# Shaping a minibinder against an EAL domain-containing protein

Our target is an EAL domain-containing protein from Enterobacteriaceae, represented by this sequence: RMSFSREISLGISAREFALWCQPLQDARSGRCCGVEILLRWNTPRRGTISPEVFIPIAEGNNLIIPLTRYVIAETARRLDAFPRDRHFHIAINVAARHFANGLLLRDLHNYWFSVDPVQQLVVELTERDVLQDGDQHMA

We start from this 66-residue minibinder: MLKLELVIRYDSDVEIDEEEYEKLVEALERIVEKFAEIVEADFRRSDLPEEIESGNYKVDVRLRDE

Backbone model:
Amino acid sequence: RMSFSREISLGISAREFALWCQPLQDARSGRCCGVEILLRWNTPRRGTISPEVFIPIAEGNNLIIPLTRYVIAETARRLDAFPRDRHFHIAINVAARHFANGLLLRDLHNYWFSVDPVQQLVVELTERDVLQDGDQHMA
Amino acid sequence: MLKLELVIRYDSDVEIDEEEYEKLVEALERIVEKFAEIVEADFRRSDLPEEIESGNYKVDVRLRDE
């Protein structure tokens, strides 16, 4: 009876989302030069749900912002799991609407830069993110 | 597939200036709008700046085609 969007909201509070790291390699050296932070959702009722299923739903229901805030905060808390190298990139995906009204910078200030990270933050937006946001986009 | 990458650097040794912060907010909003225009209307990629610097922040702007 609970809607899928409501399950996402409760899942954030219940910490059902886990961070997954996809390594990025420098093609010349073969060394890991960074990671992209991805999400996995481990639900008690549905098992593991693919981001390709839950991300579009979160975008359509204004849950992508609290979800990304969760990613920012959790990644910042675990920076010691990555090389302490100012050239190491940590890439986080962010929806276009998160940039509105200074919300992204506020979240980064509160959760990321407050811990004085050594690694380099990369915020990523894909063409899919802006096309998916189109119906709610205030042109 | 096009991807916009923002490499965001913050200098905690610089005092926060509210006016510069607001300029950065607006600049980032414009960059996202320009990216959407590039995606939707095939505008020239050269319309994006390569770098923004305002107050405590320095942001490198990269457009990638993956």

Let's walk across the site. Every residue I name with a number above 66 belongs to the target, and the rest belong to the binder. The target offers a strand, Gln120 to Thr126, and beside it a helical surface bearing Phe99, Leu105, His109 and Phe113. The binder's first strand pairs with that target strand through backbone hydrogen bonds. Its helix lies alongside, and Tyr57 reaches in from its third strand.

All the structures and binding effects here are computed, and it would take experiments to confirm them. Each variant is built on the best design so far and compared with it.

## The paired strands and their flanks

We begin with L2Y+E29P+E40K+Y57R. Leu2 bonds to Glu127 through its backbone, Glu29 touches Ala100 and bonds to the backbone of Asn101, Glu40 grazes Leu131, and Tyr57 rests on Leu105 and Phe113. The calculation strongly disfavors this variant and finds no reliable docked arrangement. Proline may disrupt the helix, and arginine may suit a greasy patch poorly, but we can't separate the causes.

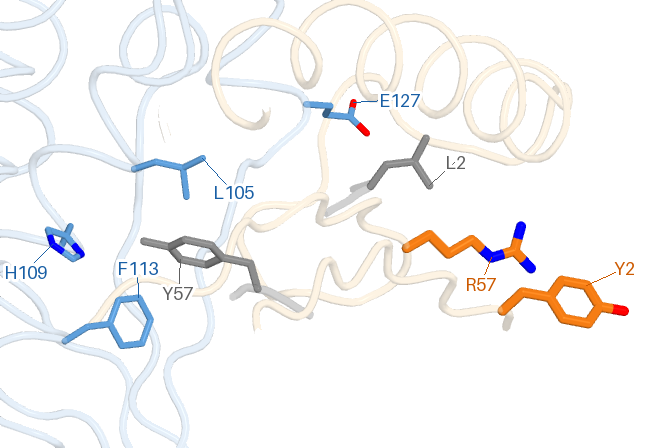
L2Y and Y57R are overlaid on the earlier pose near Leu105, Phe113 and Glu127, with old side chains gray, new ones orange and target residues blue. These views use one predicted model apiece and draw its polar contacts as dashes; only those that persist from model to model count as bonds in the text.

Now take E5Q+Y21I+V32N+V39R. Glu5 lies against Val122 and the like-charged Glu124, while Tyr21 touches Leu105 and bonds to the backbone of Arg106. Val32 meets Ala96, Phe99 and Leu125, and Val39 meets Glu127 and Leu131. These changes are predicted to impair binding severely. Gln5 and Asn32 do form hydrogen bonds, to Glu124 and the Ala96 backbone. But Ile21 loses hold of the target, Asn32 leaves Phe99 and Leu125, and Arg39 leaves Leu131. The polar gains probably can't repay the lost hydrophobic packing.

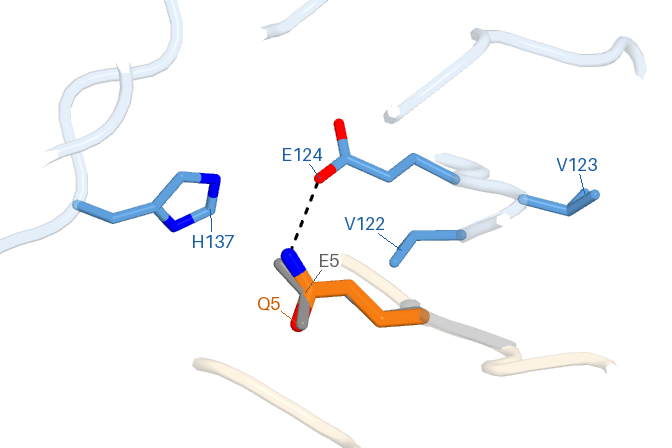
E5Q is shown beside Val122, Val123 and Glu124.

What about R9S+Y57W? Arg9 only brushes Gln120, and Tyr57 covers Leu105 and Phe113. The pair is expected to hurt badly. No trustworthy complex emerges, so we have no contacts to explain why or to tell us which change matters.

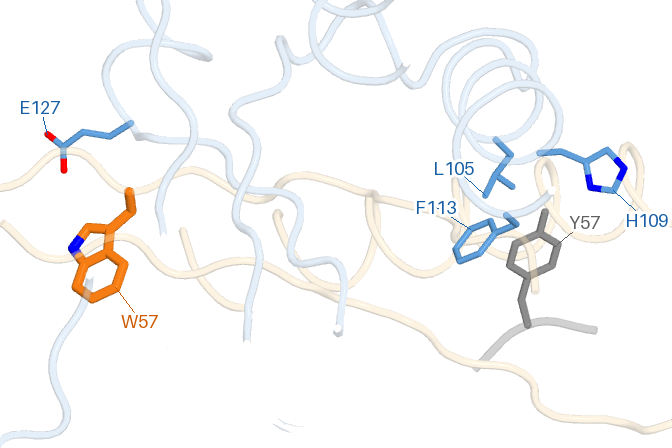
Y57W is overlaid on the earlier pose near Leu105, His109 and Phe113.

In K3E+L4I+S12D+V39L, the outgoing Lys3 forms a salt bridge with Glu124, Leu4 leans on Leu125, Ser12 skims Asp116, and Val39 touches Glu127 and Leu131. The combination is predicted to be very harmful. Glu3 now faces Glu124 and Asp12 approaches Asp116, so charge repulsion is a likely contributor. Ile4 keeps the backbone bond to Leu125 but loses the packing.

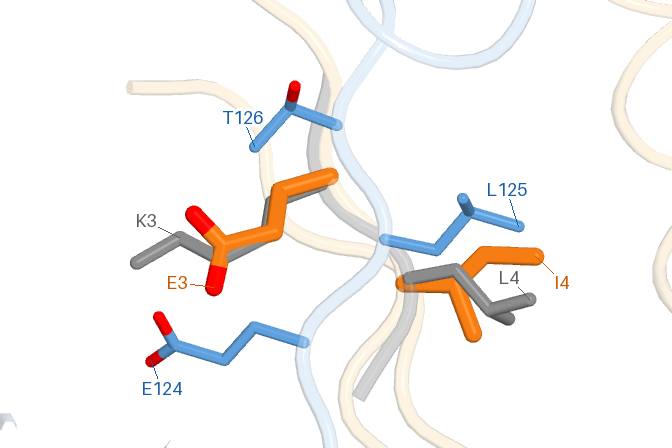
K3E and L4I appear opposite Glu124, Leu125 and Thr126.

Next comes V7P+F43D. Val7 sits against Gln120, while Phe43, in a loop, has no lasting contact with the target. This variant is predicted to improve binding, and we carry both changes forward. Pro7 touches both Gln120 and Val122. Elsewhere, Tyr57 trades Phe113 for packing and a hydrogen bond with His109, and Tyr21 loses its bond to Arg106.

Proline has no backbone NH to donate, so how does it fit in a strand? Probably because its neighbors, residues 6 and 8, make the bonds to the target. Still, neither change is tested alone, so neither gets the credit.

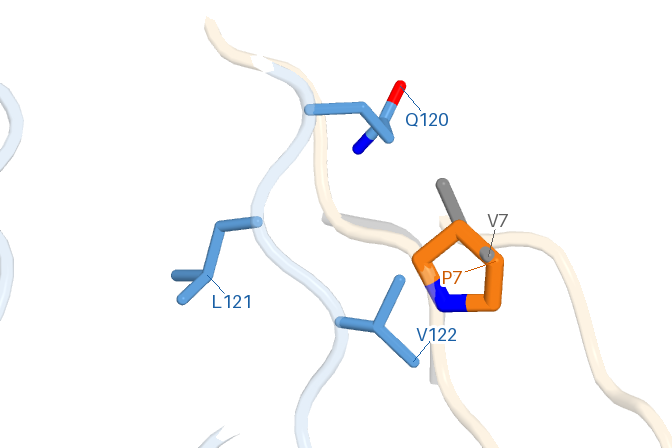
V7P is shown with Gln120, Leu121 and Val122.

## The surface around Phe99 and Val123

Consider I8Y+E29D. Ile8 contacts Val123 while its backbone bonds to Gln120 and Leu121, and Glu29 reaches the loop at Ala100 and Asn101. The variant is heavily disfavored by the calculation, with no dependable placement on the target. Tyrosine may be too bulky here, and aspartate may be too short to reach the loop.

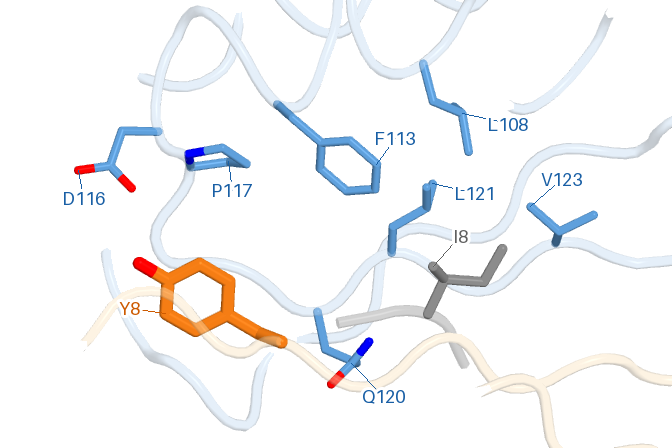
I8Y is overlaid on the earlier pose near Phe113, Leu121 and Val123.

K3M+L6R+I8F+E29S alters the lysine paired with Glu124, the leucine on Phe99, the isoleucine on Val123 and the glutamate at Asn101. We get a large predicted impairment, and the docking is uncertain. A charge at hydrophobic position 6 is a plausible culprit, though methionine also cannot make the salt bridge.

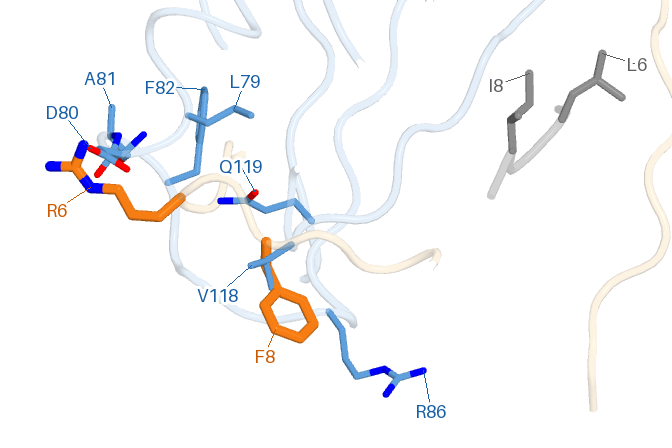
I8F and L6R are overlaid on the earlier pose, with target residues including Phe82, Arg86 and Val118.

Then we have L6F+S12P+Y21F+Y57W. Leu6 touches Phe99, Ser12 just reaches Asp116, Tyr21 lies on Leu105, and Tyr57 meets Leu105 and His109. The calculation favors this set, which joins V7P+F43D in the best design so far. Phe6 spans Phe99 and Val123, Phe21 spreads over Gly102, Leu105 and Arg106, and Trp57 covers Leu105, His109 and Phe113. Pro12 makes no stable contact, and Tyr10 gains a hydrogen bond to His109.

The aromatic rings likely cover this hydrophobic surface more fully, though we can't single one out. Notice that Y57W also belongs to an earlier, strongly disfavored pair, so its effect may depend on the surrounding sequence.

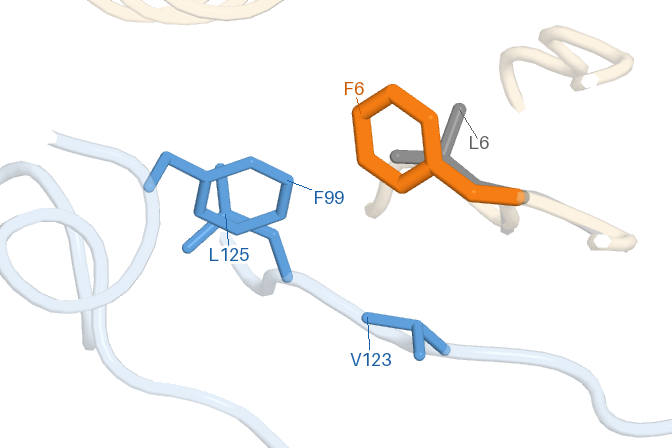
L6F is shown among Phe99, Val123 and Leu125.

## The rim near Gln120 and the binder's outer surface

In R9S+D42N, we replace Arg9, which now hydrogen-bonds to Gln120, and Asp42, a loop residue off the interface. The pair is predicted to be harmless but no help, so it isn't kept. Ser9 merely grazes Phe113 and Gln120. The lost bond may be worth little because water can replace it.

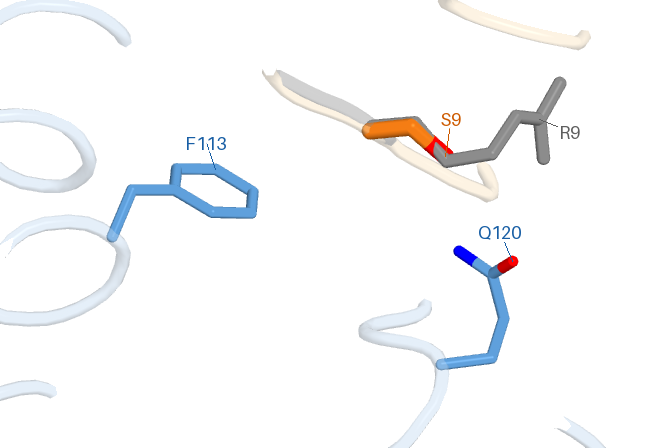
R9S appears beside Phe113 and Gln120.

E20Q+R45E changes a helix residue and a loop residue, neither in regular contact with the target. Predicted binding stays about level, and the best design so far stands. The new side chains don't engage the target either, which probably explains it.

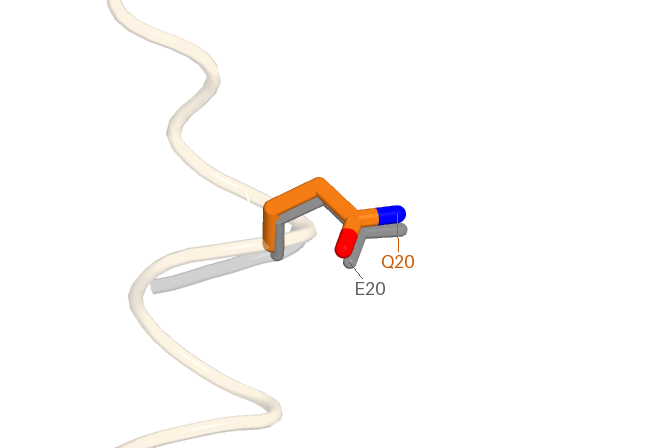
E20Q is shown with no target residue near enough to draw.

With R9S+S54E, the Gln120 partner changes along with Ser54, which lies off the interface in the second strand. This is expected neither to help nor to hurt, and we leave it behind. Ser9 makes only glancing contact and Glu54 adds none, again suggesting that the arginine is dispensable in this design.

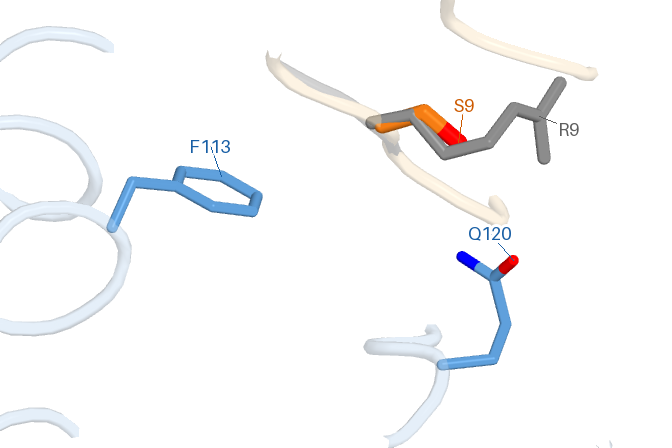
Phe113 and Gln120 are drawn next to R9S.

## Where the binder's strand and helix meet the target

Turn to E5K+F6E+I8V+E29A. Glu5 touches Val122 near Glu124, Phe6 contacts Phe99 and Val123, Ile8 contacts Phe113 and Val123, and Glu29 holds the Asn101 loop. The predicted harm is large, and no convincing complex forms. Lysine could in principle complement Glu124, but any benefit is probably swamped by a carboxylate at position 6 and the trimming of other side chains.

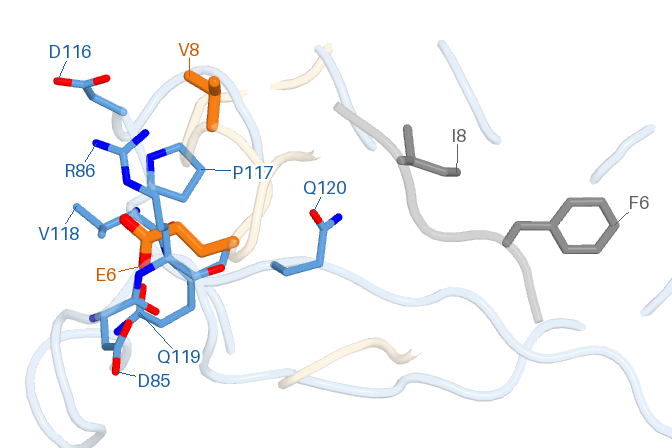
I8V and F6E are overlaid on the earlier pose, with target residues including Asp116, Val118 and Gln120.

E5S+V25I+E29I+V32A mostly concerns the helix. Val25 touches Asn101 and Gly102, Glu29 meets Ala100 and Asn101, and Val32 meets Phe99 and Leu125, while Glu5 lies on Val122. The calculation disfavors it by a wide margin. Ile25 shifts to Leu105, Ala32 retains only Phe99, and Ser5 and Ile29 scarcely reach the target. Ile8 also loses Phe113 and its bond to Gln120, so releasing the target loop may shift the whole binder.

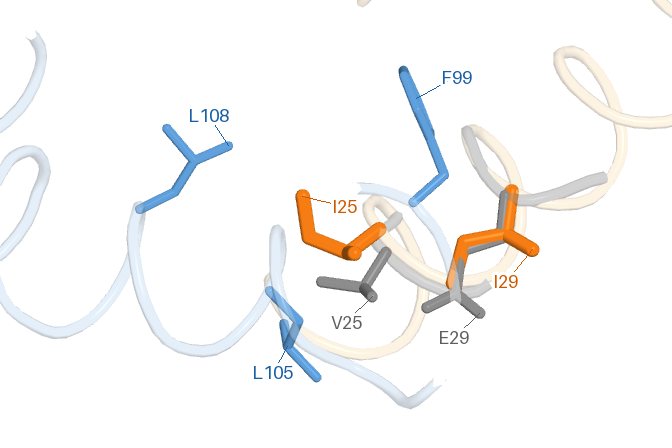
V25I and E29I are shown near Phe99, Leu105 and Leu108, with the old binder overlaid on the new pose.

In F6K+L24Q+L28V+E29Q, we change the ring on Phe99 and Val123, both leucines on Leu105, and the glutamate at Asn101. This is expected to hurt greatly. The binder can't be placed with confidence, as with arginine and glutamate at position 6. That site seems to reject either charge, although each of those variants also changes Glu29.

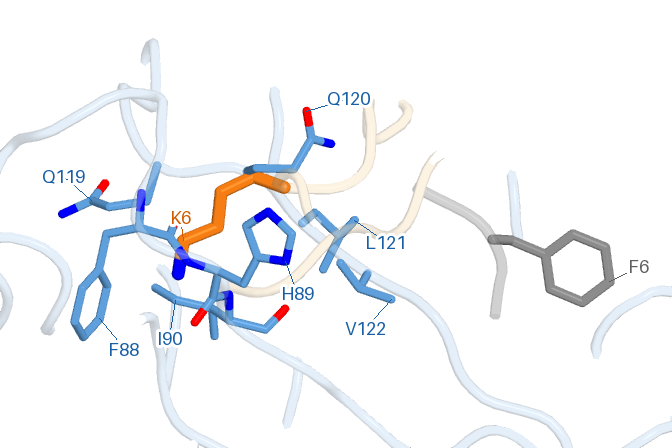
F6K is overlaid on the earlier pose, with target residues including Gln120, Leu121 and Val122.

## The binder's loops and the Leu125 side of the site

R9S+D17T pairs the change at the Gln120 contact with one at Asp17, a loop residue clear of the target. The calculation has no real preference, so nothing carries forward. Ser9 again brushes Phe113 and Gln120, and Thr17 stays clear, presumably leaving the important packing intact.

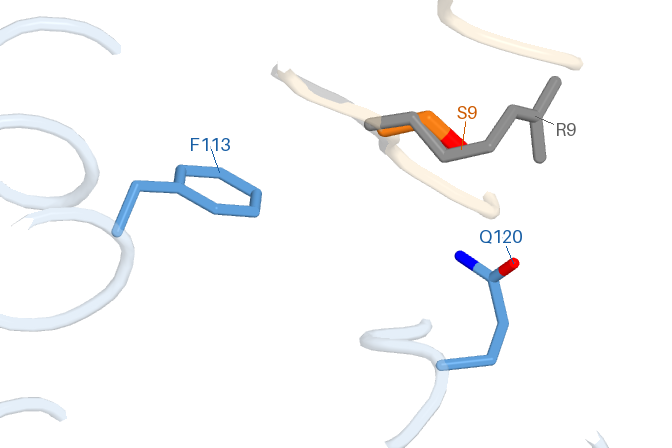
R9S is drawn with Phe113 and Gln120.

Now try L4M+R9L+V25S+L28Y. Leu4 pairs with the Leu125 backbone, Arg9 bonds to Gln120, Val25 touches Asn101 and Gly102, and Leu28 touches Leu105. Binding is predicted to be sharply impaired. Met4 keeps the pairing, but Leu9 and Ser25 make only faint contact, and Tyr28 moves to Phe99. Phe21 loses Gly102 and Trp57 loses Leu105, suggesting that resizing the helix side chains unsettles their neighbors.

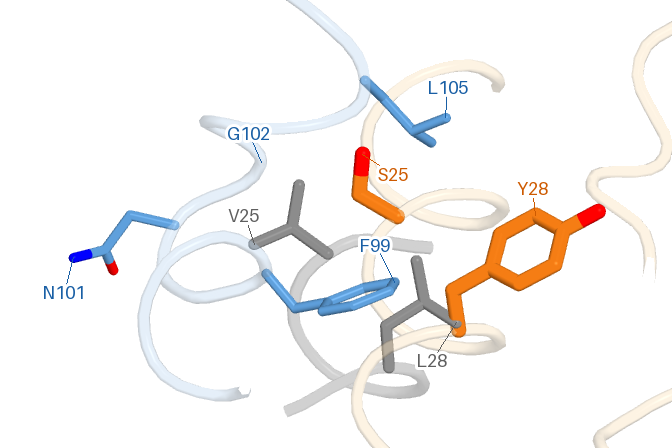
V25S and L28Y appear with Phe99, Asn101, Gly102 and Leu105.

E19A+N56G replaces a helix residue and a loop residue that lack persistent target contacts. It is predicted to be essentially neutral and isn't adopted. Neither new residue engages the target. Elsewhere, Glu18 gains a salt bridge to Arg106, Ile8 reaches Leu108 and Ile16 reaches His109, while Tyr10 loses its bond to His109. These shifts may simply cancel.

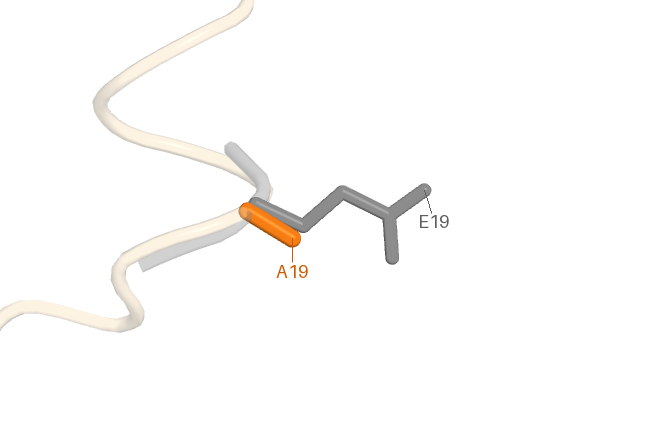
E19A is shown without any target residue in drawing range.

In L2A+L4F+E5S+L28V, Leu2 and Leu4 start out backbone-paired with Glu127 and Leu125, Glu5 touches Val122, and Leu28 touches Leu105. The calculation strongly disfavors the variant. The backbone bonds survive, Phe4 gains packing against Leu125 and Val130, and Arg44 forms a salt bridge with Glu127. However, Ser5 nearly loses contact, Val28 swaps Leu105 for Phe99, Val32 loses Leu125 and Phe35 loses Glu127. The new ring may displace the helix, though the contacts don't fully explain so large a drop.

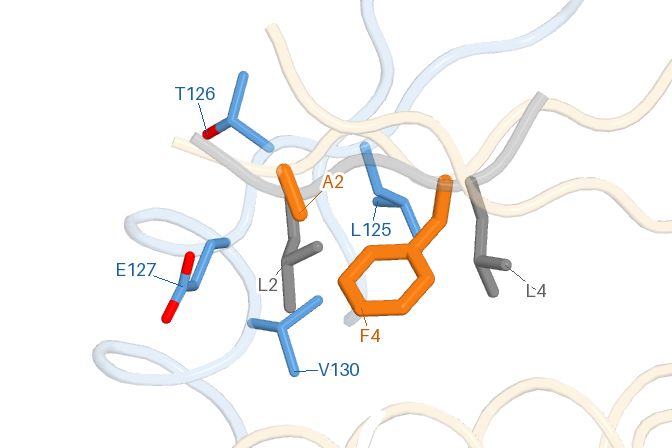
L4F and L2A are shown along Leu125, Thr126, Glu127 and Val130.

## The interface as a whole

The best design overall carries L6F+V7P+S12P+Y21F+F43D+Y57W. Its interface is confidently modelled, and it is predicted to bind far better than the start.

Here is its sequence: MLKLEFPIRYDPDVEIDEEEFEKLVEALERIVEKFAEIVEADDRRSDLPEEIESGNWKVDVRLRDE

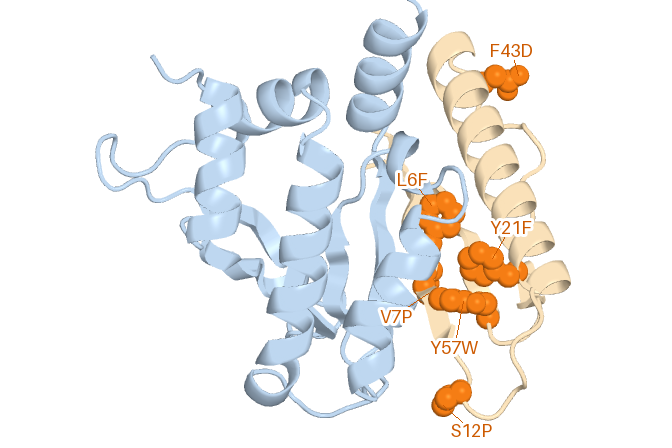
The final complex shows the target in pale blue and the binder in pale orange, with side chains that differ from the start as orange spheres.

So what does this target want? The predictions favor a binder strand whose positions 2, 4, 6 and 8 pair with the backbone of Glu127, Leu125, Val123 and Leu121. That strand carries a positive residue at 3 for Glu124, a hydrophobic ring at 6 for Phe99 and Val123, and isoleucine at 8, and it accommodates proline at 7. Aromatic residues at 10, 21 and 57 cover the target helix from Leu105 to Phe113.

On the binder helix, the predictions favor keeping Leu24, Val25, Leu28, Val32, Phe35 and Val39 as a fitted hydrophobic face, with Glu29 reaching the Asn101 backbone. Every variant replacing Glu29 fares much worse, though always alongside other changes. Positions off the interface, and position 9 in the final design, appear tolerant. The calculations argue against a charge at 6, an acid at 3, aromatic bulk at 8, and polar or resized side chains along the helix's hydrophobic face.